A binder for this site has to cover exposed aromatic rings and a patch of small hydrophobic residues while also accommodating the lysines, arginines and asparagines scattered among them. The target is a bacterial hexapeptide repeat protein of the transferase family.

Target sequence: MDHTHNDTDAGSARPPFVHPSADVEEGATLGAGTKVWHLAHVRSSAVVGDDCVIGRNVYLDANAVVGSRVKIQNNVSVYQGVTIEDEVFVGPCAVFTNDLRPRAQNPDWKITPTLVRRGASIGANATLICGIEVGEYAMIAAGSVVTKDVQPYQLVAGNPARPKGWVDETGEIVSREIERG

The starting design was a 69-residue minibinder with two helices: MSIEEQIEEIKEMIEELKRNHAFDMRLLLEVADDPSSDETIEVLNEVYEVDLETYEQLEEDLEEALAQQ

The two are predicted to dock like this:
Amino acid sequence: MDHTHNDTDAGSARPPFVHPSADVEEGATLGAGTKVWHLAHVRSSAVVGDDCVIGRNVYLDANAVVGSRVKIQNNVSVYQGVTIEDEVFVGPCAVFTNDLRPRAQNPDWKITPTLVRRGASIGANATLICGIEVGEYAMIAAGSVVTKDVQPYQLVAGNPARPKGWVDETGEIVSREIERG
Amino acid sequence: MSIEEQIEEIKEMIEELKRNHAFDMRLLLEVADDPSSDETIEVLNEVYEVDLETYEQLEEDLEEALAQQ
Repeated sequence: MDHTHNDTDAGSARPPFVHPSADVEEGATLGAGTKVWHLAHVRSSAVVGDDCVIGRNVYLDANAVVGSRVKIQNNVSVYQGVTIEDEVFVGPCAVFTNDLRPRAQNPDWKITPTLVRRGASIGANATLICGIEVGEYAMIAAGSVVTKDVQPYQLVAGNPARPKGWVDETGEIVSREIERG
Repeated sequence: MSIEEQIEEIKEMIEELKRNHAFDMRLLLEVADDPSSDETIEVLNEVYEVDLETYEQLEEDLEEALAQQ
């Protein structure tokens, strides 16, 4: 399908593209214009909105929820319990967890959720420890290990990540003050 | 999506990878405040190089497939 149109135009849709090497399970939902690249695995009941890029070797777990216009770069696993809202950028090799007390044998295992709000950016190779909320348009610098909530528009960096300032919607630093009031 | 369209998408992904890596490095240099930042930068450069090499190989494979049509 090479057309873009709305219902009033009738005729063409923007079907998702799924690379032949990707595994999109029956029951997964992919929105219009979404592209799923090499070796990605989208489990059944995962929901991905419109115009996303699902990079190489990305894993989207069963019941994962990903909004629209999201870019998930290569080698990211989005486990059950992780919610990614619209316009989020997830850099390559970023890590999500979903269990605060992992053991190979743990009958009391529980999913601890993570919420990444609209427009946030997660830098390459960052780690997000589960149980946190990343605020809208927040910026997590590459390589960071995030153990606490990140405020909207807040820039954090390091291991463990610490506040470094504030950014605008384009990701440019507008303040290096640590506290906003 | 045709082979030609996939090649174009991969070329755009390569350029995006380069831009994002440059941004990551600039941001870290601006906010870094201890010696462990050097080790983080080294790891990120290695991750970037592997991703770039992978995309370049995927593009070459598609170019070869196109040439065989």

All structures and binding outcomes here were computed rather than measured. Each step was made on the best design so far, the incumbent, and compared with it. Substitutions always refer to the binder.

Step 1 was Q68A, at the end of helix 2, where the glutamine had no lasting contact with the target. The prediction was essentially unchanged, and the starting design stayed. Alanine made no contact either, so the position probably lay outside the interface.

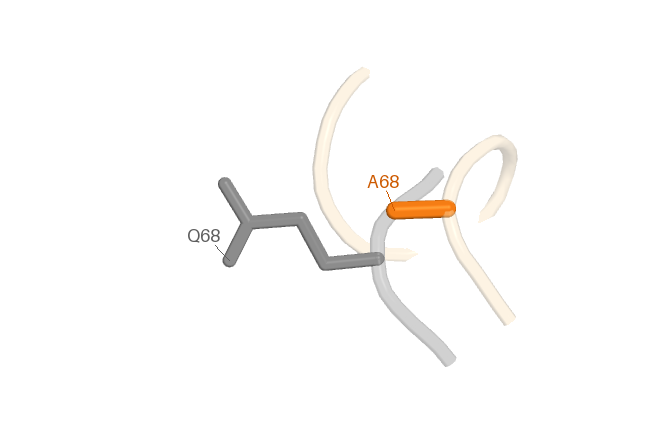
Q68A has no target residue near enough to draw; close-ups show old side chains in gray, new ones in orange and target residues in blue. Only one of the repeated predictions is pictured each time, with dashes for its possible hydrogen bonds; the description keeps to bonds found in a majority of the models.

Step 2 combined M1L and V31Q. The N-terminal methionine had rested on target F17 and K35, and the helix 1 valine on target K164 and R176. The calculation strongly disfavored the pair. L1 kept its partners and added target W37, while Q31 kept only K164. Binder Q6 also reached W37, but binder N20 lost target F89 and binder L27 lost target M139 and I173. Looser packing along helix 1 may explain the result, though neither substitution was tested alone.

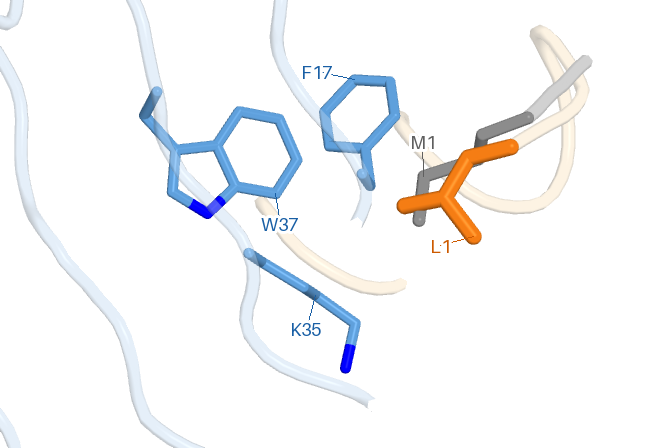
M1L is shown with target F17, K35 and W37.

Step 3, M13I, changed a helix 1 methionine lying against target W37. This variant was predicted to bind more weakly. Isoleucine still touched W37. Elsewhere, binder I10 and L44 gained target W37 and N125 respectively, and binder V47 lost target C93. Flexible methionine may fit the indole better than a branched side chain does, but the contacts gave no clear explanation.

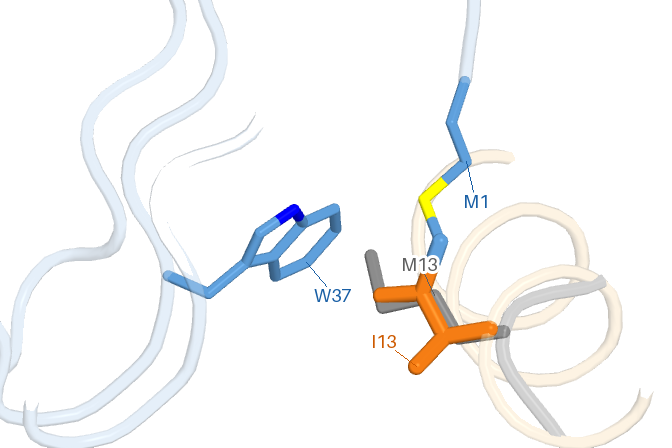
M13I is shown beside target W37.

Step 4 made E9D and I10N in helix 1. The glutamate had packed against target K35 and W37 and formed a salt bridge with the lysine, while the isoleucine only grazed target W37 and H38. Predicted binding hardly moved, so the incumbent stood. D9 kept the salt bridge and the W37 contact, and N10 had no stable partner. Binder M1 gained W37, while binder Q6 lost target F17. The shorter acid apparently sufficed for the charge pair.

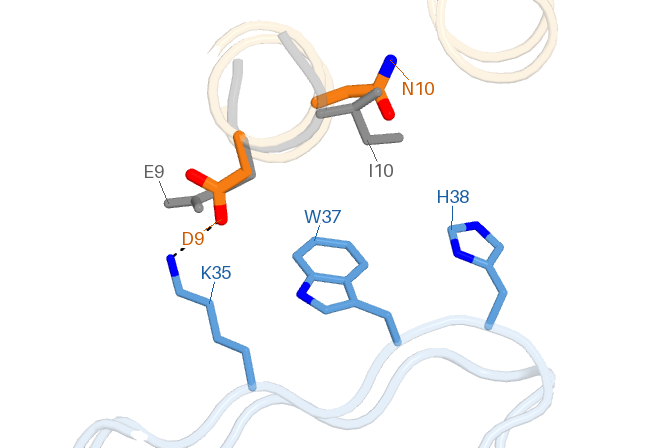
E9D and I10N are shown with target K35, W37 and H38.

In step 5, L58I replaced a helix 2 leucine that sat against target H38. The calculation had no real preference, and the leucine stayed. Isoleucine also lay on H38, and binder I10 picked up target W37. The two isomers seemed to do much the same job.

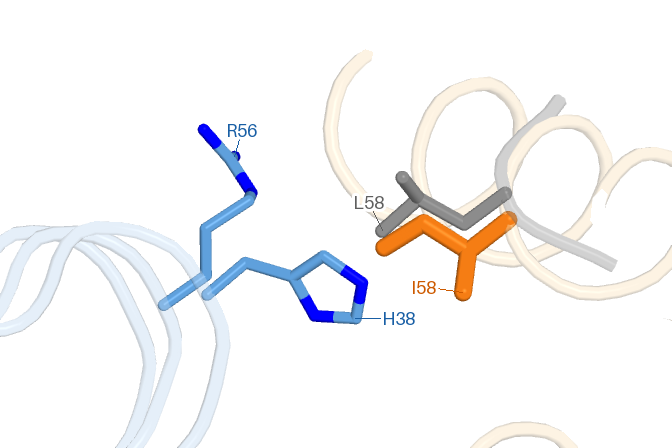
L58I is shown with target H38 and R56.

Step 6 was E9H, replacing the glutamate that paired with target K35 and leaned on W37. The design was predicted to bind much more weakly. Histidine touched both residues but formed no salt bridge, and binder V31 and V47 lost target R176 and C93 respectively. Because histidine is mostly neutral, the missing negative charge was the likely cause.

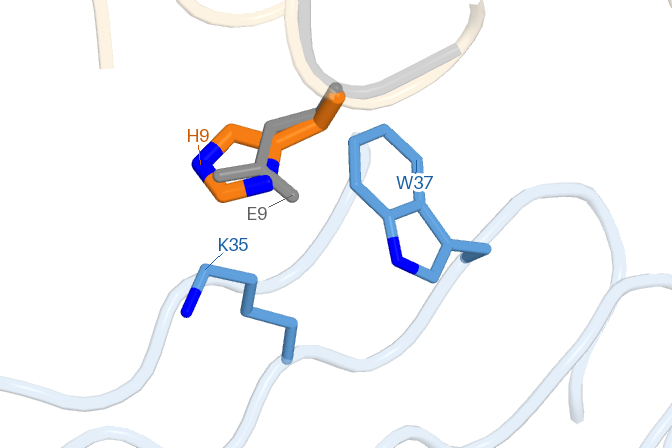
E9H is shown with target K35 and W37.

Step 7 paired E9R, at the same partner of target K35 and W37, with L28F, at a helix 1 leucine that brushed target A141 and A142. The combination was heavily disfavored by the calculation. R9 kept the packing without the salt bridge, and F28 only skimmed A142. Binder E30 lost its packing on target I173, and binder V31 lost target R176. A positive charge beside K35 was a plausible culprit, consistent with step 6, although L28F may have contributed.

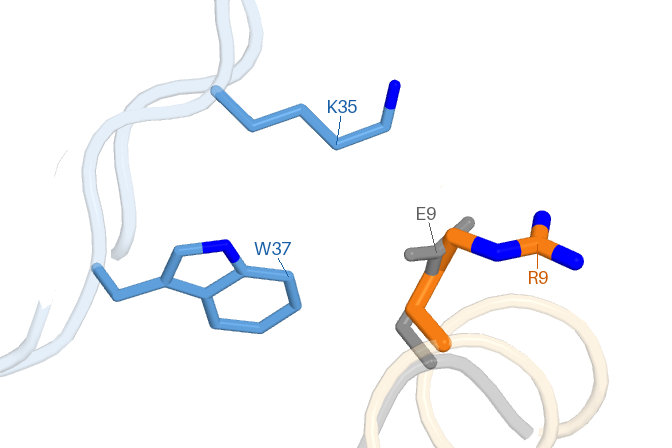
E9R is shown with target K35 and W37.

Step 8, E64A, removed a helix 2 glutamate with no persistent target contact. Predicted binding stayed about level, and the substitution was not kept. Alanine likewise had no partner, suggesting that this charge mattered little to the interface.

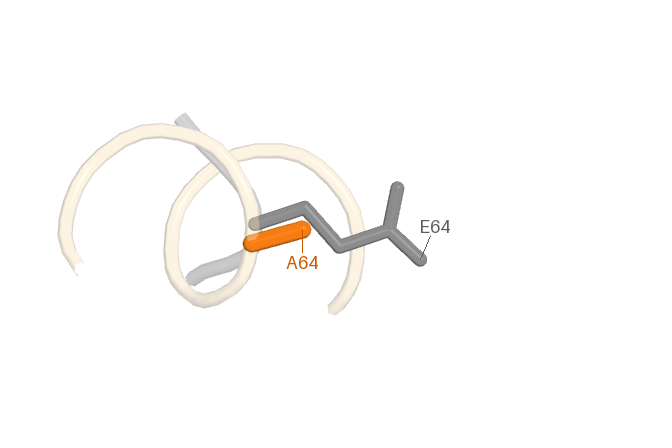
E64A is shown with no target residue close enough to draw.

Step 9 was T54S, at a helix 2 threonine packed against target R56. The calculation disfavored it. Serine hydrogen-bonded to R56 in place of that packing, and binder I10 gained target W37, but the salt bridge from binder E9 to target K35 disappeared. The new hydrogen bond apparently did not make up for the lost methyl group, the distant charge pair, or both.

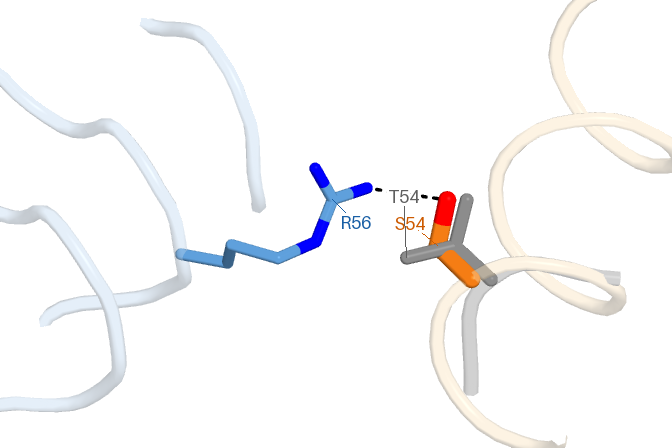
T54S is shown beside target R56.

Step 10 tried L58T on the leucine that lay against target H38. This design was predicted to bind more tightly and became the incumbent. Threonine made only glancing contact with target H38 and R56, so added packing did not explain the gain. A smaller, more polar residue may suit these polar neighbors. Branching at the beta carbon was unlikely to be enough, since isoleucine had made no difference.

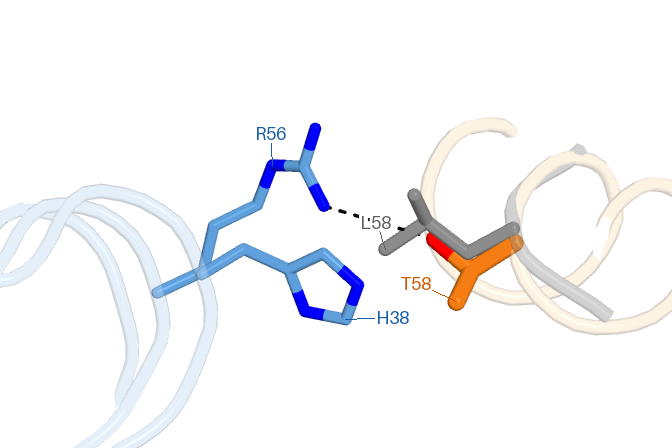
L58T is shown with target H38 and R56.

Step 11 made E16L and D24N in helix 1, with T58 now in place. The glutamate had packed and formed a salt bridge with target K71, and the aspartate had touched target A142. Much weaker binding was predicted. L16 only grazed target K71, Q73 and F89, whereas N24 stayed on A142. Binder L27, V47 and D51 also lost their packing on target M139, P92 and N74 respectively. The broken salt bridge was the obvious suspect, but both acids were removed together.

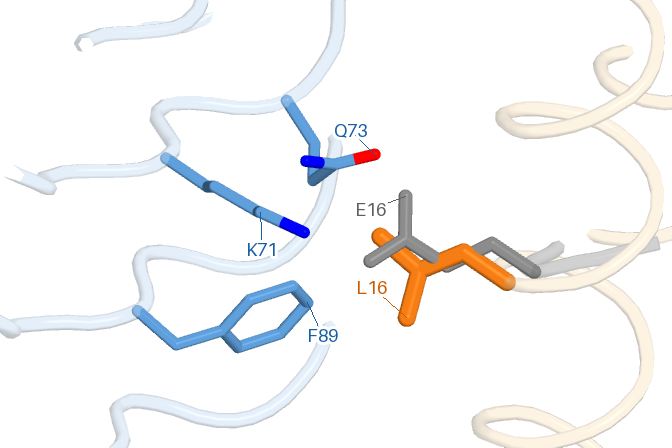
E16L is shown with target K71, Q73 and F89.

Step 12, M1N, changed only the methionine that lay across target F17 and K35. The calculation disfavored it by a wide margin. Asparagine retained F17 but no longer reached K35. A short amide was probably a poor replacement for a long nonpolar chain against an aromatic ring and the hydrocarbon part of a lysine.

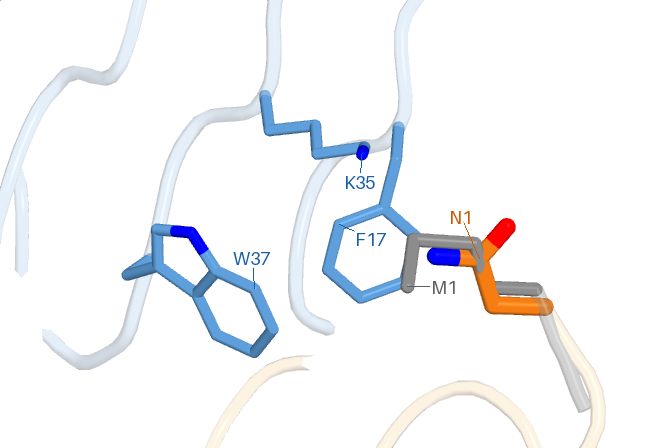
M1N is shown with target F17, K35 and W37.

Step 13 brought F23L and V31K into helix 1, where the phenylalanine had sat on target M139 and the valine on target K164. The variant was predicted to bind far more weakly. It could not be placed reliably on the target, so its contacts could not be read. Repulsion between the lysines and loss of the aromatic ring were both possible causes.

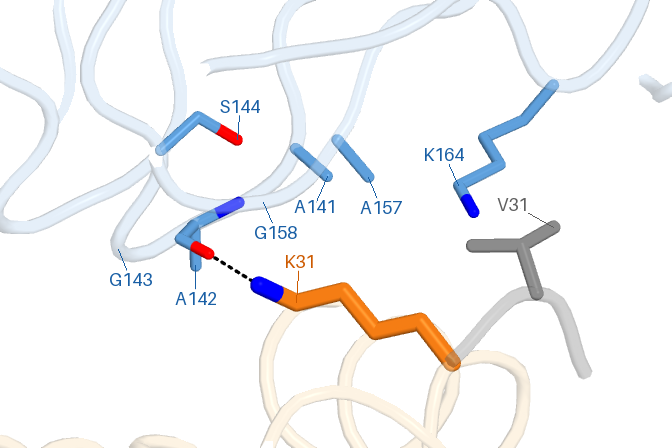
V31K is shown with nearby target residues, including A141, A142, A157 and K164.

Step 14 combined V43T and V47I in helix 2. V43 had lightly touched target N125, and V47 had rested on target P92 and C93. The calculation favored the pair, and both were carried forward in the new incumbent. T43 remained at the fringe of N125, while I47 kept P92 and C93 and extended to N125. The extra carbon of isoleucine may have filled a small gap, but its effect was not separated from that of threonine.

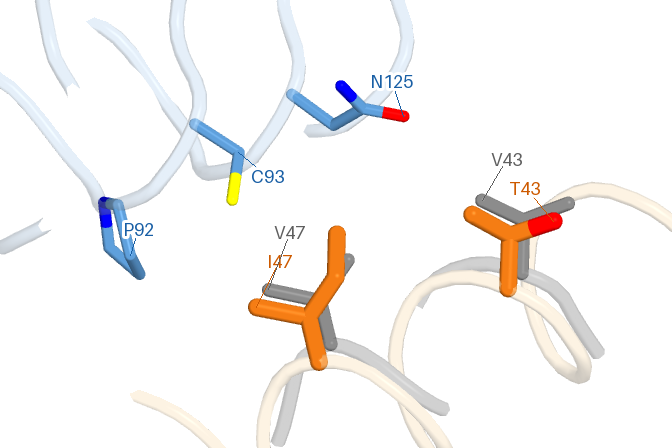
V43T and V47I are shown with target P92, C93 and N125.

Step 15 joined E9D, at the acid contacting target K35 and W37, with L44V, at a helix 2 leucine on target A124 and A142. The result was a near tie in the calculation, leaving the incumbent in place. D9 held the salt bridge and W37. V44 kept only A142, which binder L28 now also packed against, perhaps offsetting the shorter side chain.

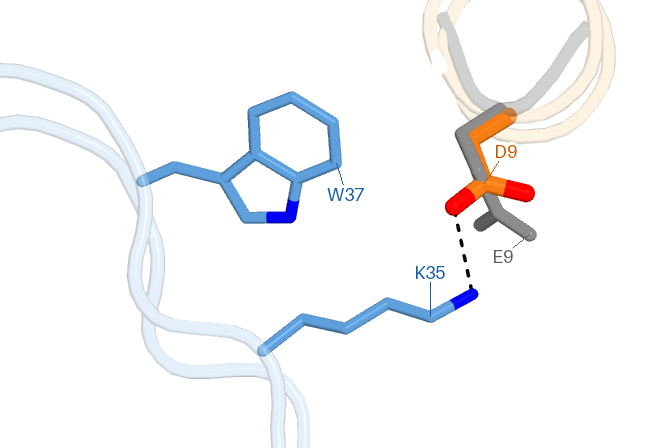
E9D is shown with target K35 and W37.

Step 16 was R26M, at a helix 1 arginine that formed a salt bridge with target E172. Predicted binding was about the same, and the arginine stayed. Methionine found no lasting partner, so this bridge appeared dispensable. Exposed charge pairs can contribute little because water competes for both partners.

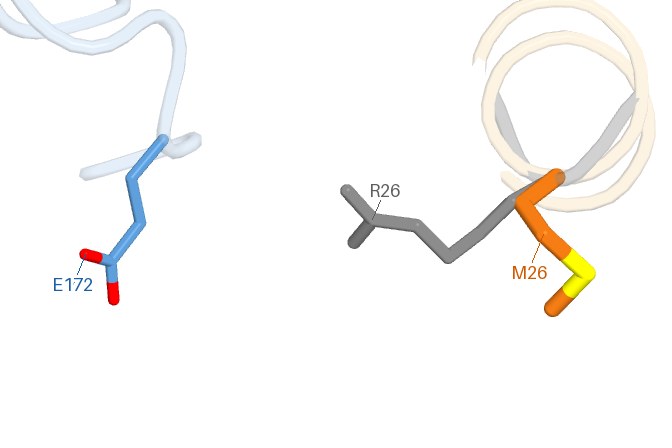
R26M is shown beside target E172.

Step 17 made I10M and L62F. In this incumbent the isoleucine lay against target W37, while the helix 2 leucine had no regular contact. The calculation saw little difference, and neither was adopted. M10 kept W37, and F62 reached target H19 and W37. The contacts did not explain why this added aromatic packing brought no gain.

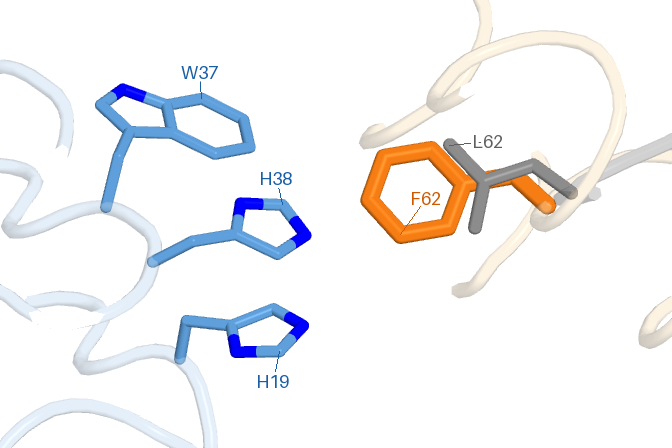
L62F is shown with target H19, W37 and H38.

Step 18 tested E9D alone, shortening the glutamate that engaged target K35 and W37. Predicted binding was effectively unchanged, and the glutamate was retained. Aspartate preserved both contacts and the salt bridge, and binder Q6 gained W37. Alongside the histidine and arginine results, this suggested that charge mattered more than length here.

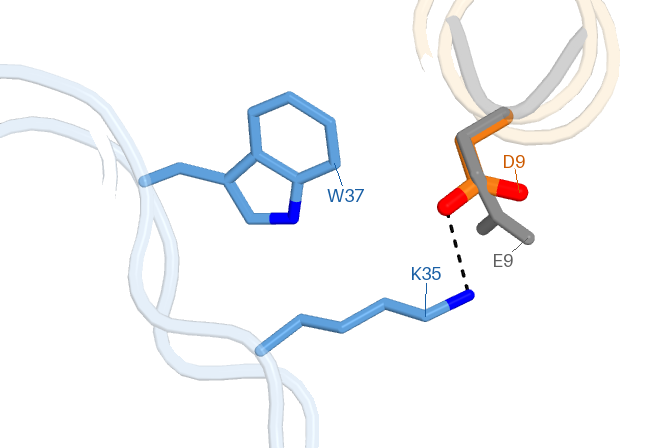
E9D is shown next to target K35 and W37.

The best design overall came from step 14. It carried V43T, V47I and L58T and was predicted to bind more tightly than the start, with a confidently modelled interface.

Final sequence: MSIEEQIEEIKEMIEELKRNHAFDMRLLLEVADDPSSDETIETLNEIYEVDLETYEQTEEDLEEALAQQ

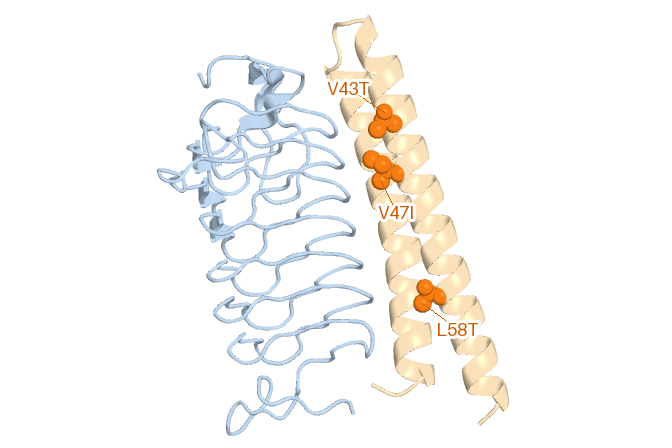
The final complex is shown with the target in pale blue, the binder in pale orange and the side chains that differ from the start as orange spheres.

For this target, the predictions favor an acid at binder position 9, either glutamate or aspartate, facing target K35. They also favor methionine at position 1, against target F17 and K35, and at position 13, against target W37. Binder E16 on target K71, F23 on target M139 and V31 on target K164 look worth keeping, although that evidence came from paired substitutions. Binder L27 covered target M139, A141 and L155 but was never varied.

On helix 2, the predictions favor threonine at positions 54 and 58, near target R56 and H38, and T43 together with I47, by target P92, C93 and N125. Binder positions 10, 26, 44, 62, 64 and 68 tolerated the substitutions tried. The calculations argue against a neutral or positive residue at position 9, a short polar one at 1, isoleucine at 13 and serine at 54, and more tentatively against removing the acid at 16 or placing a long polar side chain at 31.